# Redesigning a minibinder for a DUF1835 protein

How can a small protein cover exposed hydrophobic side chains while accommodating the charges around them? The target, a DUF1835 domain-containing protein from *Enterobacter hormaechei*, poses this problem with a site where aromatic residues lie among acidic ones.

Target sequence: MKKIRHVCQAGTAAERVHALTGGDVLAIADDASVGPLHDIDLPVPRLRAAFWEAVFNGDPDMAGMDWHRELGQIRYQLSILLREGDEIVIWAGHHPTEQLLRRRIHGWLQDISTPVYEVQCSTG

Starting 65-residue binder: QSLGKIDLKKRSRESQIAAIKRLIKVKPQYKDWTEKDIEELAEKQLEIAKKRGGIFEFSTLDHPN

Folding the sequences together gives this model.
Amino acid sequence: MKKIRHVCQAGTAAERVHALTGGDVLAIADDASVGPLHDIDLPVPRLRAAFWEAVFNGDPDMAGMDWHRELGQIRYQLSILLREGDEIVIWAGHHPTEQLLRRRIHGWLQDISTPVYEVQCSTG
Amino acid sequence: QSLGKIDLKKRSRESQIAAIKRLIKVKPQYKDWTEKDIEELAEKQLEIAKKRGGIFEFSTLDHPN
Repeated sequence: MKKIRHVCQAGTAAERVHALTGGDVLAIADDASVGPLHDIDLPVPRLRAAFWEAVFNGDPDMAGMDWHRELGQIRYQLSILLREGDEIVIWAGHHPTEQLLRRRIHGWLQDISTPVYEVQCSTG
Repeated sequence: QSLGKIDLKKRSRESQIAAIKRLIKVKPQYKDWTEKDIEELAEKQLEIAKKRGGIFEFSTLDHPN
């Protein structure tokens, strides 16, 4: 059975897409509108991990977080889009975070033949 | 926790505000804001997070409900 894979920014955007589709949504964390982007999709994203480590330096609950692991989990989620099959629907509003995620996703999909569609969201 | 959502439960109010302020300060649109303005925004964001069960979603910082 072929599936339509919905993908969008995590958070309120994903809740809205889930409500509209009634199904699973691949919700991508991280905010691509902040911090260095050069290495964001590399297996070892040194610059981006260092950025998040610095942001939470001194926070008692977050300062020991393994940012390489966290970023690796996001990279794994994006790799799901490369799996054989179906159609991909990218949901994005006008907010820079969502538009940069849209561009990031197209970077991942540049060499696949899977049909890709976009839905422009009015509020975010 | 994930980079898109921060669980603020089990943190003091002071710690909750501090975490939110760190995330406000990374966004370019707030670079020229005073500490007072940042504190006020963080307090508003904390109230929104309380309505969401104590989960702060920093990717929606510019999209209040």

All structures and outcomes are computed rather than measured, so any gain, loss or retention of binding is a computational prediction. Every replacement is made in the binder, on the running best, which is initially the starting design.

## Variant 1

What follows from changing glutamine 1 to asparagine and lysine 27 to arginine, both in loops?

Result: The calculation is indifferent, so the starting design stays. Arg27 keeps the salt bridge to target Asp31 and adds packing on Val34, in a shifted pose. Asn1 makes no steady contact, but Gln1 only grazed the target.

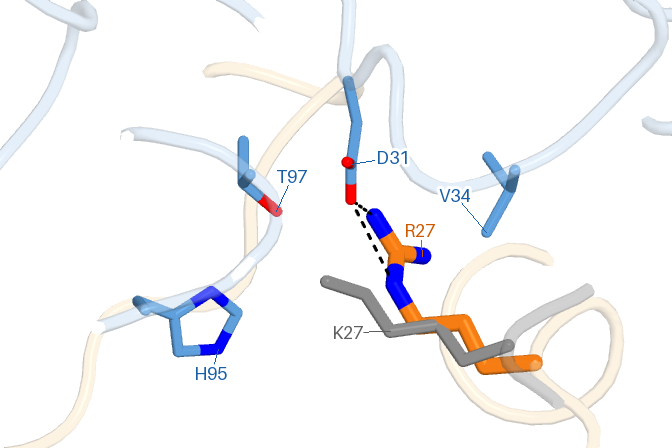
Lysine 27 to arginine with target Asp31, Val34, His95 and Thr97; close-ups show old side chains gray, new ones orange and target residues blue. Throughout, dashed lines are the polar contacts of just the one model drawn; the text counts only contacts that most of the models share.

## Variant 2

How does the binder fare with glutamine 1 to alanine and, in the second strand, glutamate 57 to arginine?

Result: The calculation disfavors the pair. Arg57 removes a like-charge encounter with target Glu15, but settles against Ala10 and Ala29 without forming a salt bridge. Ala1 makes no lasting contact. The pose shifts, and lost packing by binder Leu3 and Ile6 may outweigh the electrostatic relief.

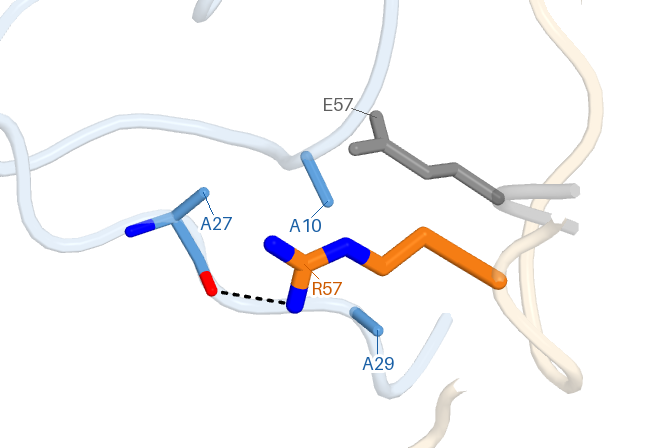
Glutamate 57 to arginine with target Ala10, Ala27 and Ala29, the old binder overlaid on the new pose.

## Variant 3

What about two conservative loop replacements, arginine 11 to lysine and asparagine 65 to glutamine?

Result: This variant is disfavored. Arg11 bridges target Asp59 and Asp61, whereas lysine holds only Asp61, and the pose shifts. Position 65 has no steady contact either way, suggesting that arginine's broad guanidinium group matters here.

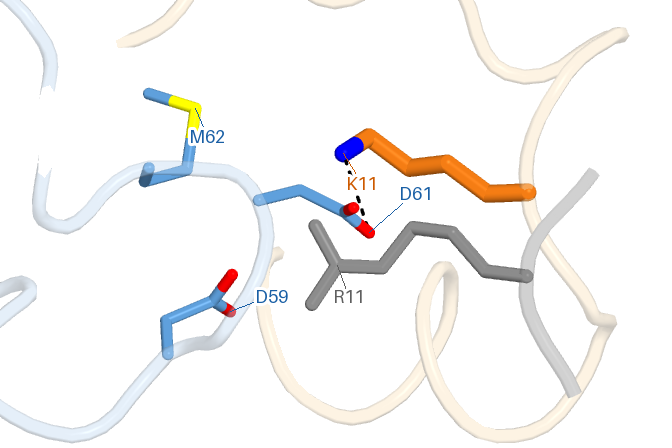
Arginine 11 to lysine with target Asp59, Asp61 and Met62.

## Variant 4

What happens with alanine 19 to valine in the first helix and lysine 36 to glutamate in the second?

Result: The calculation favors both together, making this the running best. Alanine only brushes target Phe56, while the larger valine packs against it. That is the likelier source of the gain, although position 36, which makes no steady contact, could contribute through charge.

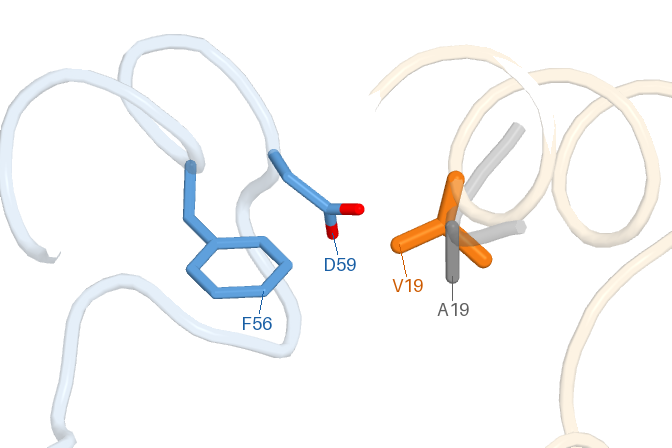
Alanine 19 to valine with target Phe56 and Asp59.

## Variant 5

What is the effect of leucine 3 to phenylalanine, isoleucine 6 to methionine and leucine 23 to asparagine?

Result: The combination is strongly disfavored, and no reliable complex emerges. The original residues cover hydrophobic surface: Leu3 meets target Trp52 and Trp67, Ile6 meets Phe56 and Met62, and Leu23 meets Phe56. Polar asparagine seems ill suited to that surface, but no single replacement can be blamed.

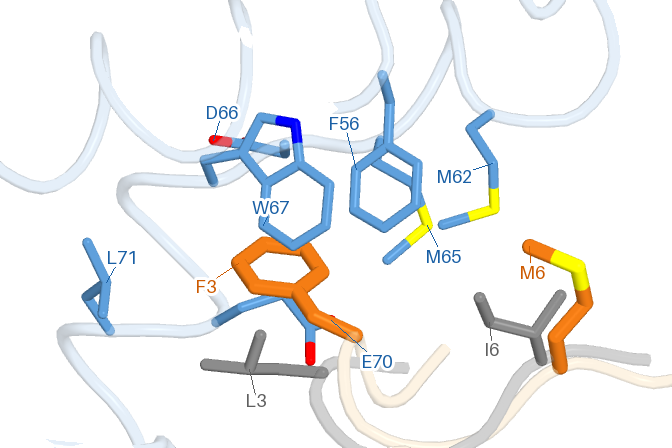
Leucine 3 to phenylalanine and isoleucine 6 to methionine, overlaid on the earlier pose, with target Phe56, Met62, Met65, Asp66, Trp67, Glu70 and Leu71.

## Variant 6

How do glutamate 57 to aspartate and, in the third helix, aspartate 62 to asparagine compare?

Result: They are favored and carried forward. Asp57 trades proximity to target Glu15 for a hydrogen bond to the Gly11 backbone. Neutral Asn62 gives up a hydrogen bond to target Thr97 but keeps hold of His95 and ends a like-charge encounter with Asp31. Reduced repulsion plausibly helps, as may new hydrogen bonds from binder Gln29, Ser59 and His63.

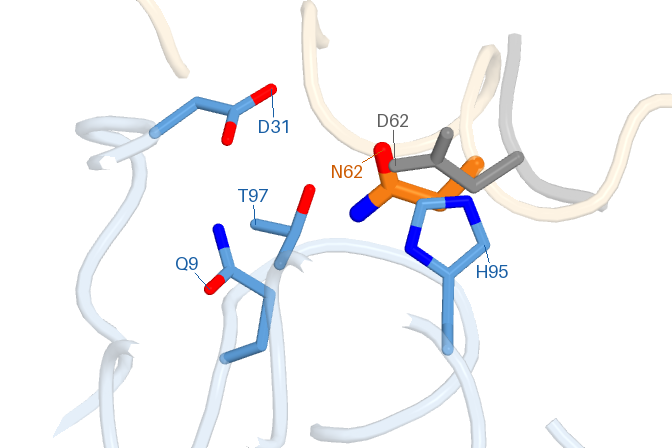
Aspartate 62 to asparagine with target Gln9, Asp31, His95 and Thr97.

## Variant 7

What comes of tryptophan 33 to phenylalanine, in a loop, with asparagine 62 to arginine?

Result: The calculation disfavors this variant. In this model Arg62 leaves target His95 and lies near the likewise positive Arg16. Position 33 makes no steady contact before or after, though an indirect effect on the fold remains possible.

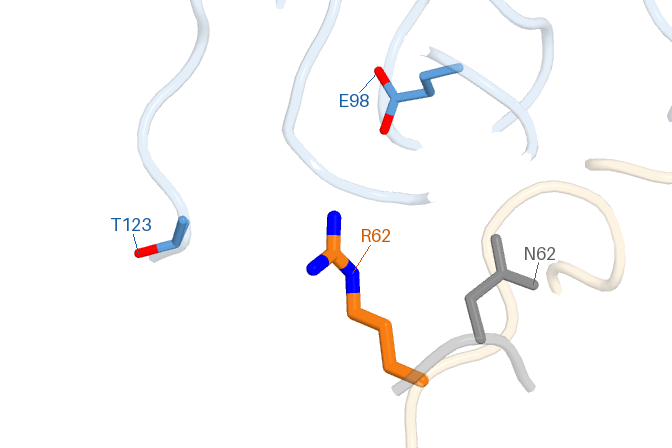
Asparagine 62 to arginine with target Glu98 and Thr123, the old binder overlaid on the new pose.

## Variant 8

How does the third helix respond to phenylalanine 58 to isoleucine and asparagine 62 to glutamine?

Result: The pair is heavily disfavored. Phe58 packs on target Asp31 and Trp52, while isoleucine reaches only Trp52. Gln62 gains a hydrogen bond to target Thr97 but loses the backbone hydrogen bond with His95. Removing the aromatic ring is a plausible, unisolated cause.

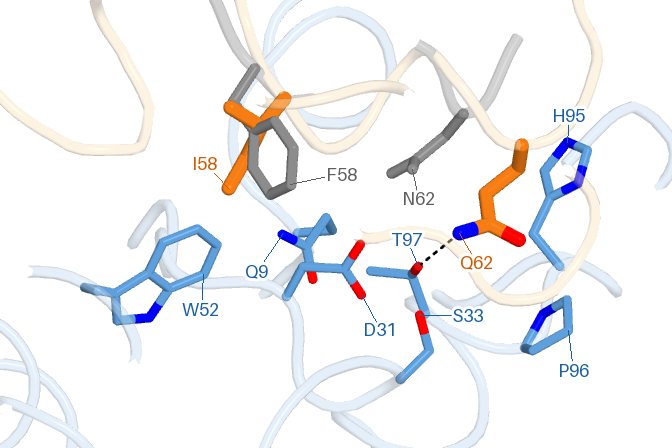
Asparagine 62 to glutamine and phenylalanine 58 to isoleucine with target Gln9, Asp31, Ser33, Trp52, His95, Pro96 and Thr97.

## Variant 9

What do lysine 27 to histidine and, in the third helix, serine 59 to asparagine do?

Result: They are disfavored by the calculation. Asn59 retains the hydrogen bond to target Gln9 and adds one to the Ala29 backbone. His27, however, exchanges the salt bridge with target Asp31 for packing on Val34, perhaps too costly a trade.

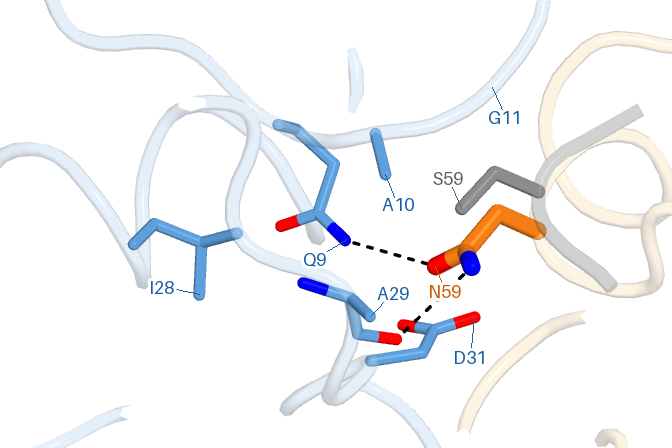
Serine 59 to asparagine with target Gln9, Ala10, Gly11, Ile28, Ala29 and Asp31.

## Variant 10

Where do valine 19 to leucine and lysine 27 to glutamine leave the design?

Result: The calculation disfavors them by a wide margin. Leu19 still packs on target Phe56, but Gln27 only skims Asp31, Ser33 and Val34. The missing salt bridge is the clearest change, although leucine may also fit less well.

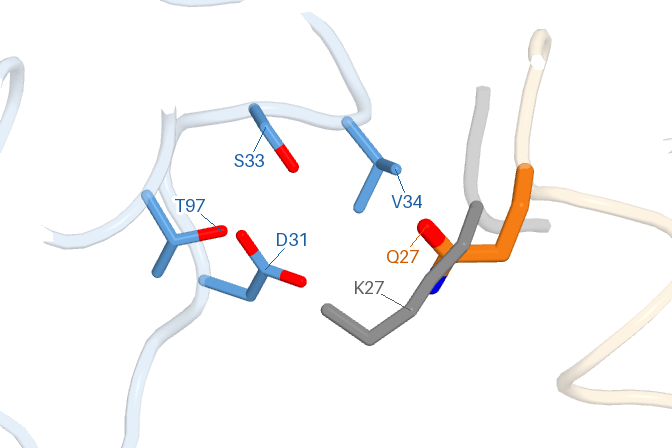
Lysine 27 to glutamine with target Asp31, Ser33, Val34 and Thr97.

## Variant 11

What happens with arginine 11 to aspartate and phenylalanine 58 to valine?

Result: This variant is strongly disfavored, with no dependable docking position. Aspartate would put negative charge where arginine paired with target Asp59 and Asp61, and valine removes the ring lying against Trp52. Either could be responsible.

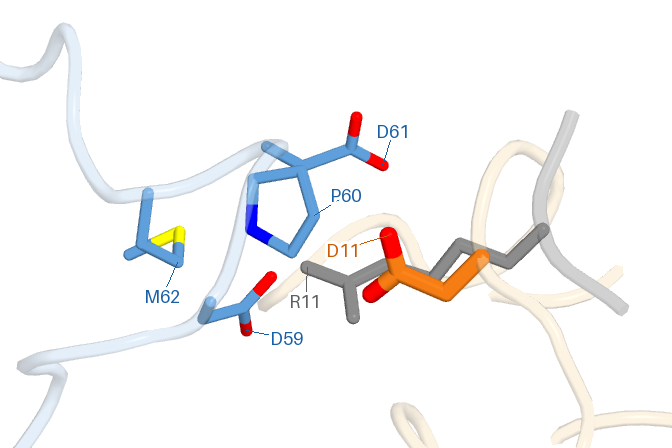
Arginine 11 to aspartate with target Asp59, Pro60, Asp61 and Met62.

## Variant 12

How do arginine 22 to serine, in the first helix, and asparagine 62 to serine fare?

Result: The calculation sharply disfavors them and cannot place the binder confidently. Arg22 hydrogen-bonds to the backbone of target Val55 and Asn57 and packs on Phe56, a span that serine is probably too short to cover. Asn62's contacts with target His95 may suffer too.

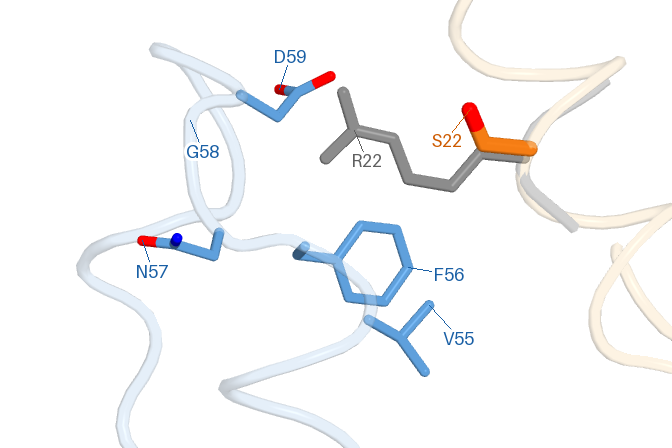
Arginine 22 to serine, overlaid on the earlier pose, with target Val55, Phe56, Asn57, Gly58 and Asp59.

## Variant 13

What follows from glutamine 1 to methionine with lysine 27 to tyrosine?

Result: The pair is strongly disfavored. Gln1 packs on target Met62 in the running best, whereas methionine only grazes Glu70. Tyr27 replaces the salt bridge to target Asp31 with a hydrogen bond and packs on Val34. These contacts do not readily explain so large a drop.

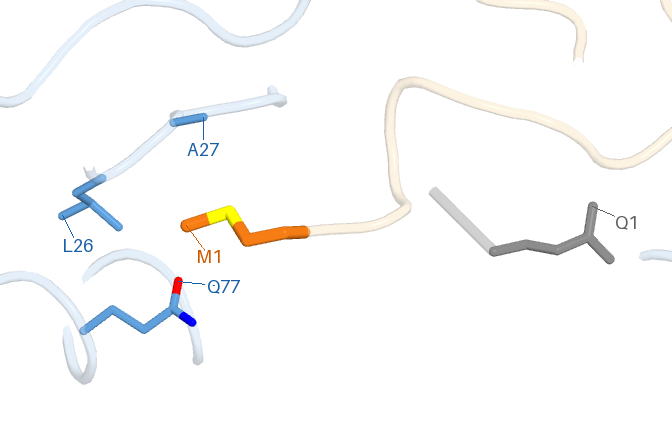
Glutamine 1 to methionine with target Leu26, Ala27 and Gln77, the old binder overlaid on the new pose.

## Variant 14

What about leucine 3 to phenylalanine, lysine 27 to tyrosine and asparagine 62 to arginine together?

Result: The calculation favors this combination, which becomes the running best. Phe3 keeps leucine's packing on target Trp52 and Trp67, leaves Phe56, and extends to Ala29, Asp30, Glu70 and Leu71. Tyr27 hydrogen-bonds to target Asp31 and packs on Val34. Arg62 now forms a salt bridge with Asp31 while packing on target His95 and Thr97.

Each replacement appeared earlier in a disfavored variant, so context matters. Arg62 may take over the charge pairing that Lys27 gives up, leaving room for tyrosine.

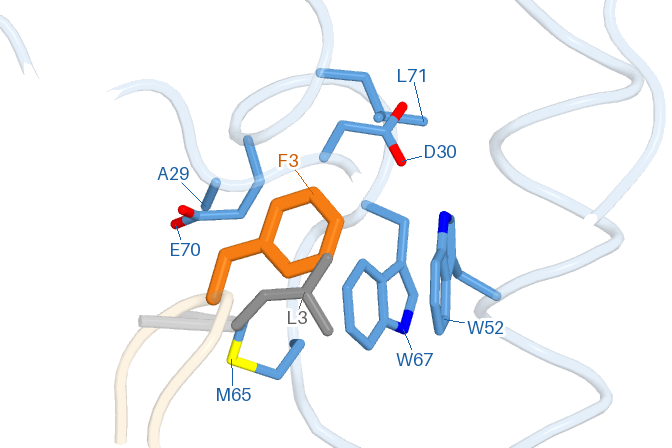
Leucine 3 to phenylalanine with target Ala29, Asp30, Trp52, Met65, Trp67, Glu70 and Leu71.

## Variant 15

What is the effect of serine 59 to glycine and arginine 62 to glutamate?

Result: Together they are disfavored. Glu62 loses the salt bridge to target Asp31 and all steady contact, as might be expected of an acid near an acid. Gly59 gives up serine's hydrogen bond to the target Thr12 backbone and may also loosen the helix.

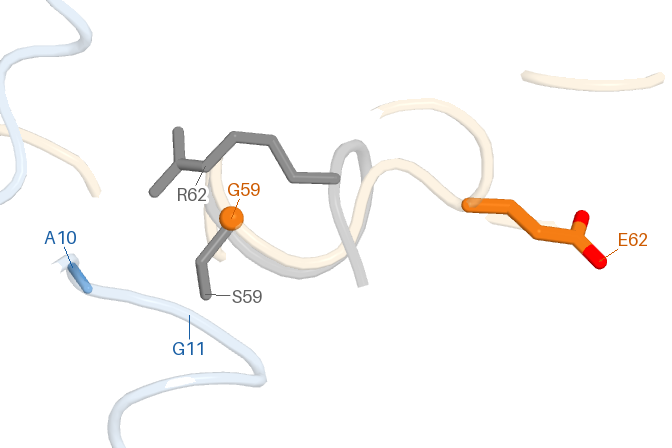
Arginine 62 to glutamate and serine 59 to glycine with target Ala10 and Gly11, the old binder overlaid on the new pose.

## Variant 16

How do phenylalanine 3 to histidine and, in the second helix, arginine 52 to serine compare?

Result: The calculation strongly disfavors them. The smaller, more polar His3 still meets target Trp52 and Trp67 but loses Glu70 and Leu71. Binder Ser52 cannot maintain arginine's salt bridge with target Glu15. Both losses probably contribute.

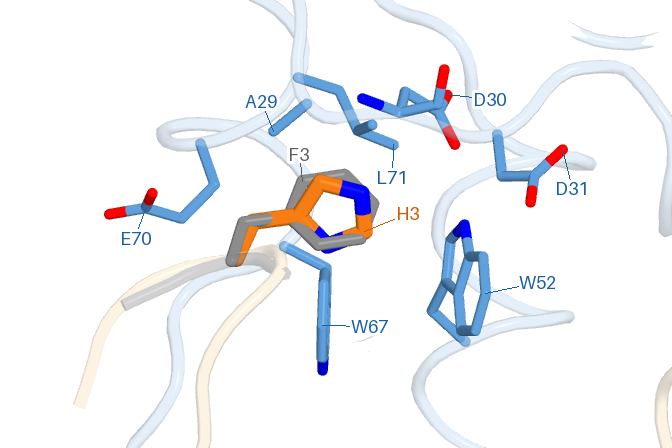
Phenylalanine 3 to histidine with target Ala29, Asp30, Asp31, Trp52, Trp67, Glu70 and Leu71.

## Variant 17

What comes of valine 19 to alanine and arginine 62 to aspartate?

Result: Restoring these starting residues is heavily disfavored. Ala19 makes only glancing contact with target Phe56. Asp62 abandons target Asp31, His95 and Thr97 for Gly11 and Thr12, and the pose shifts. Its new hydrogen bonds apparently cannot compensate.

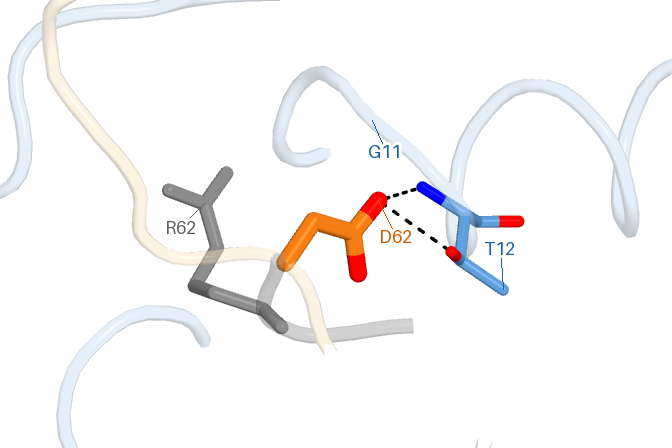
Arginine 62 to aspartate with target Gly11 and Thr12, the old binder overlaid on the new pose.

## The final design

Variant 14 is the overall best, with a confidently modelled interface and far better predicted binding than the start. It carries Phe3, Val19, Tyr27, Glu36, Asp57 and Arg62.

Final sequence: QSFGKIDLKKRSRESQIAVIKRLIKVYPQYKDWTEEDIEELAEKQLEIAKKRGGIFDFSTLRHPN

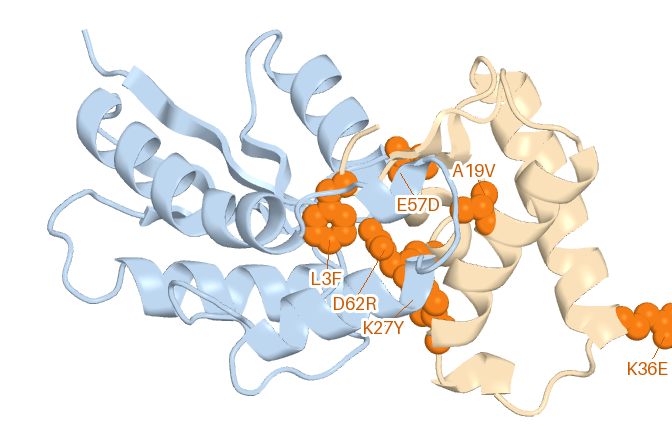
The final complex, target pale blue and binder pale orange, with side chains that differ from the start as orange spheres.

## What this target wants

The predictions favor hydrophobic coverage of the target's aromatic patch. Binder Phe3 and Leu23 meet target Trp52, while Ile6, Val19 and Phe58 meet Phe56; binder Val26 covers target Val34, Phe51 and Val55.

Around this patch, the models favor long, positive side chains. Binder Arg11 pairs with target Asp59 and Asp61, binder Arg52 with target Glu15, and binder Arg22 reaches the target backbone at Val55 and Asn57. Target Asp31 appears to want a positive partner, either lysine or arginine at binder position 27, or Arg62 alongside Tyr27 and Phe3. Binder Asp57 is tolerated, though it again lies near target Glu15 in the final model.

The calculations argue against acids at binder positions 11 and 62, shortening the interface arginines, and removing the ring at 58. Because replacements are tested in groups, these preferences are inferences, and a residue disfavored in one combination may be favored in another.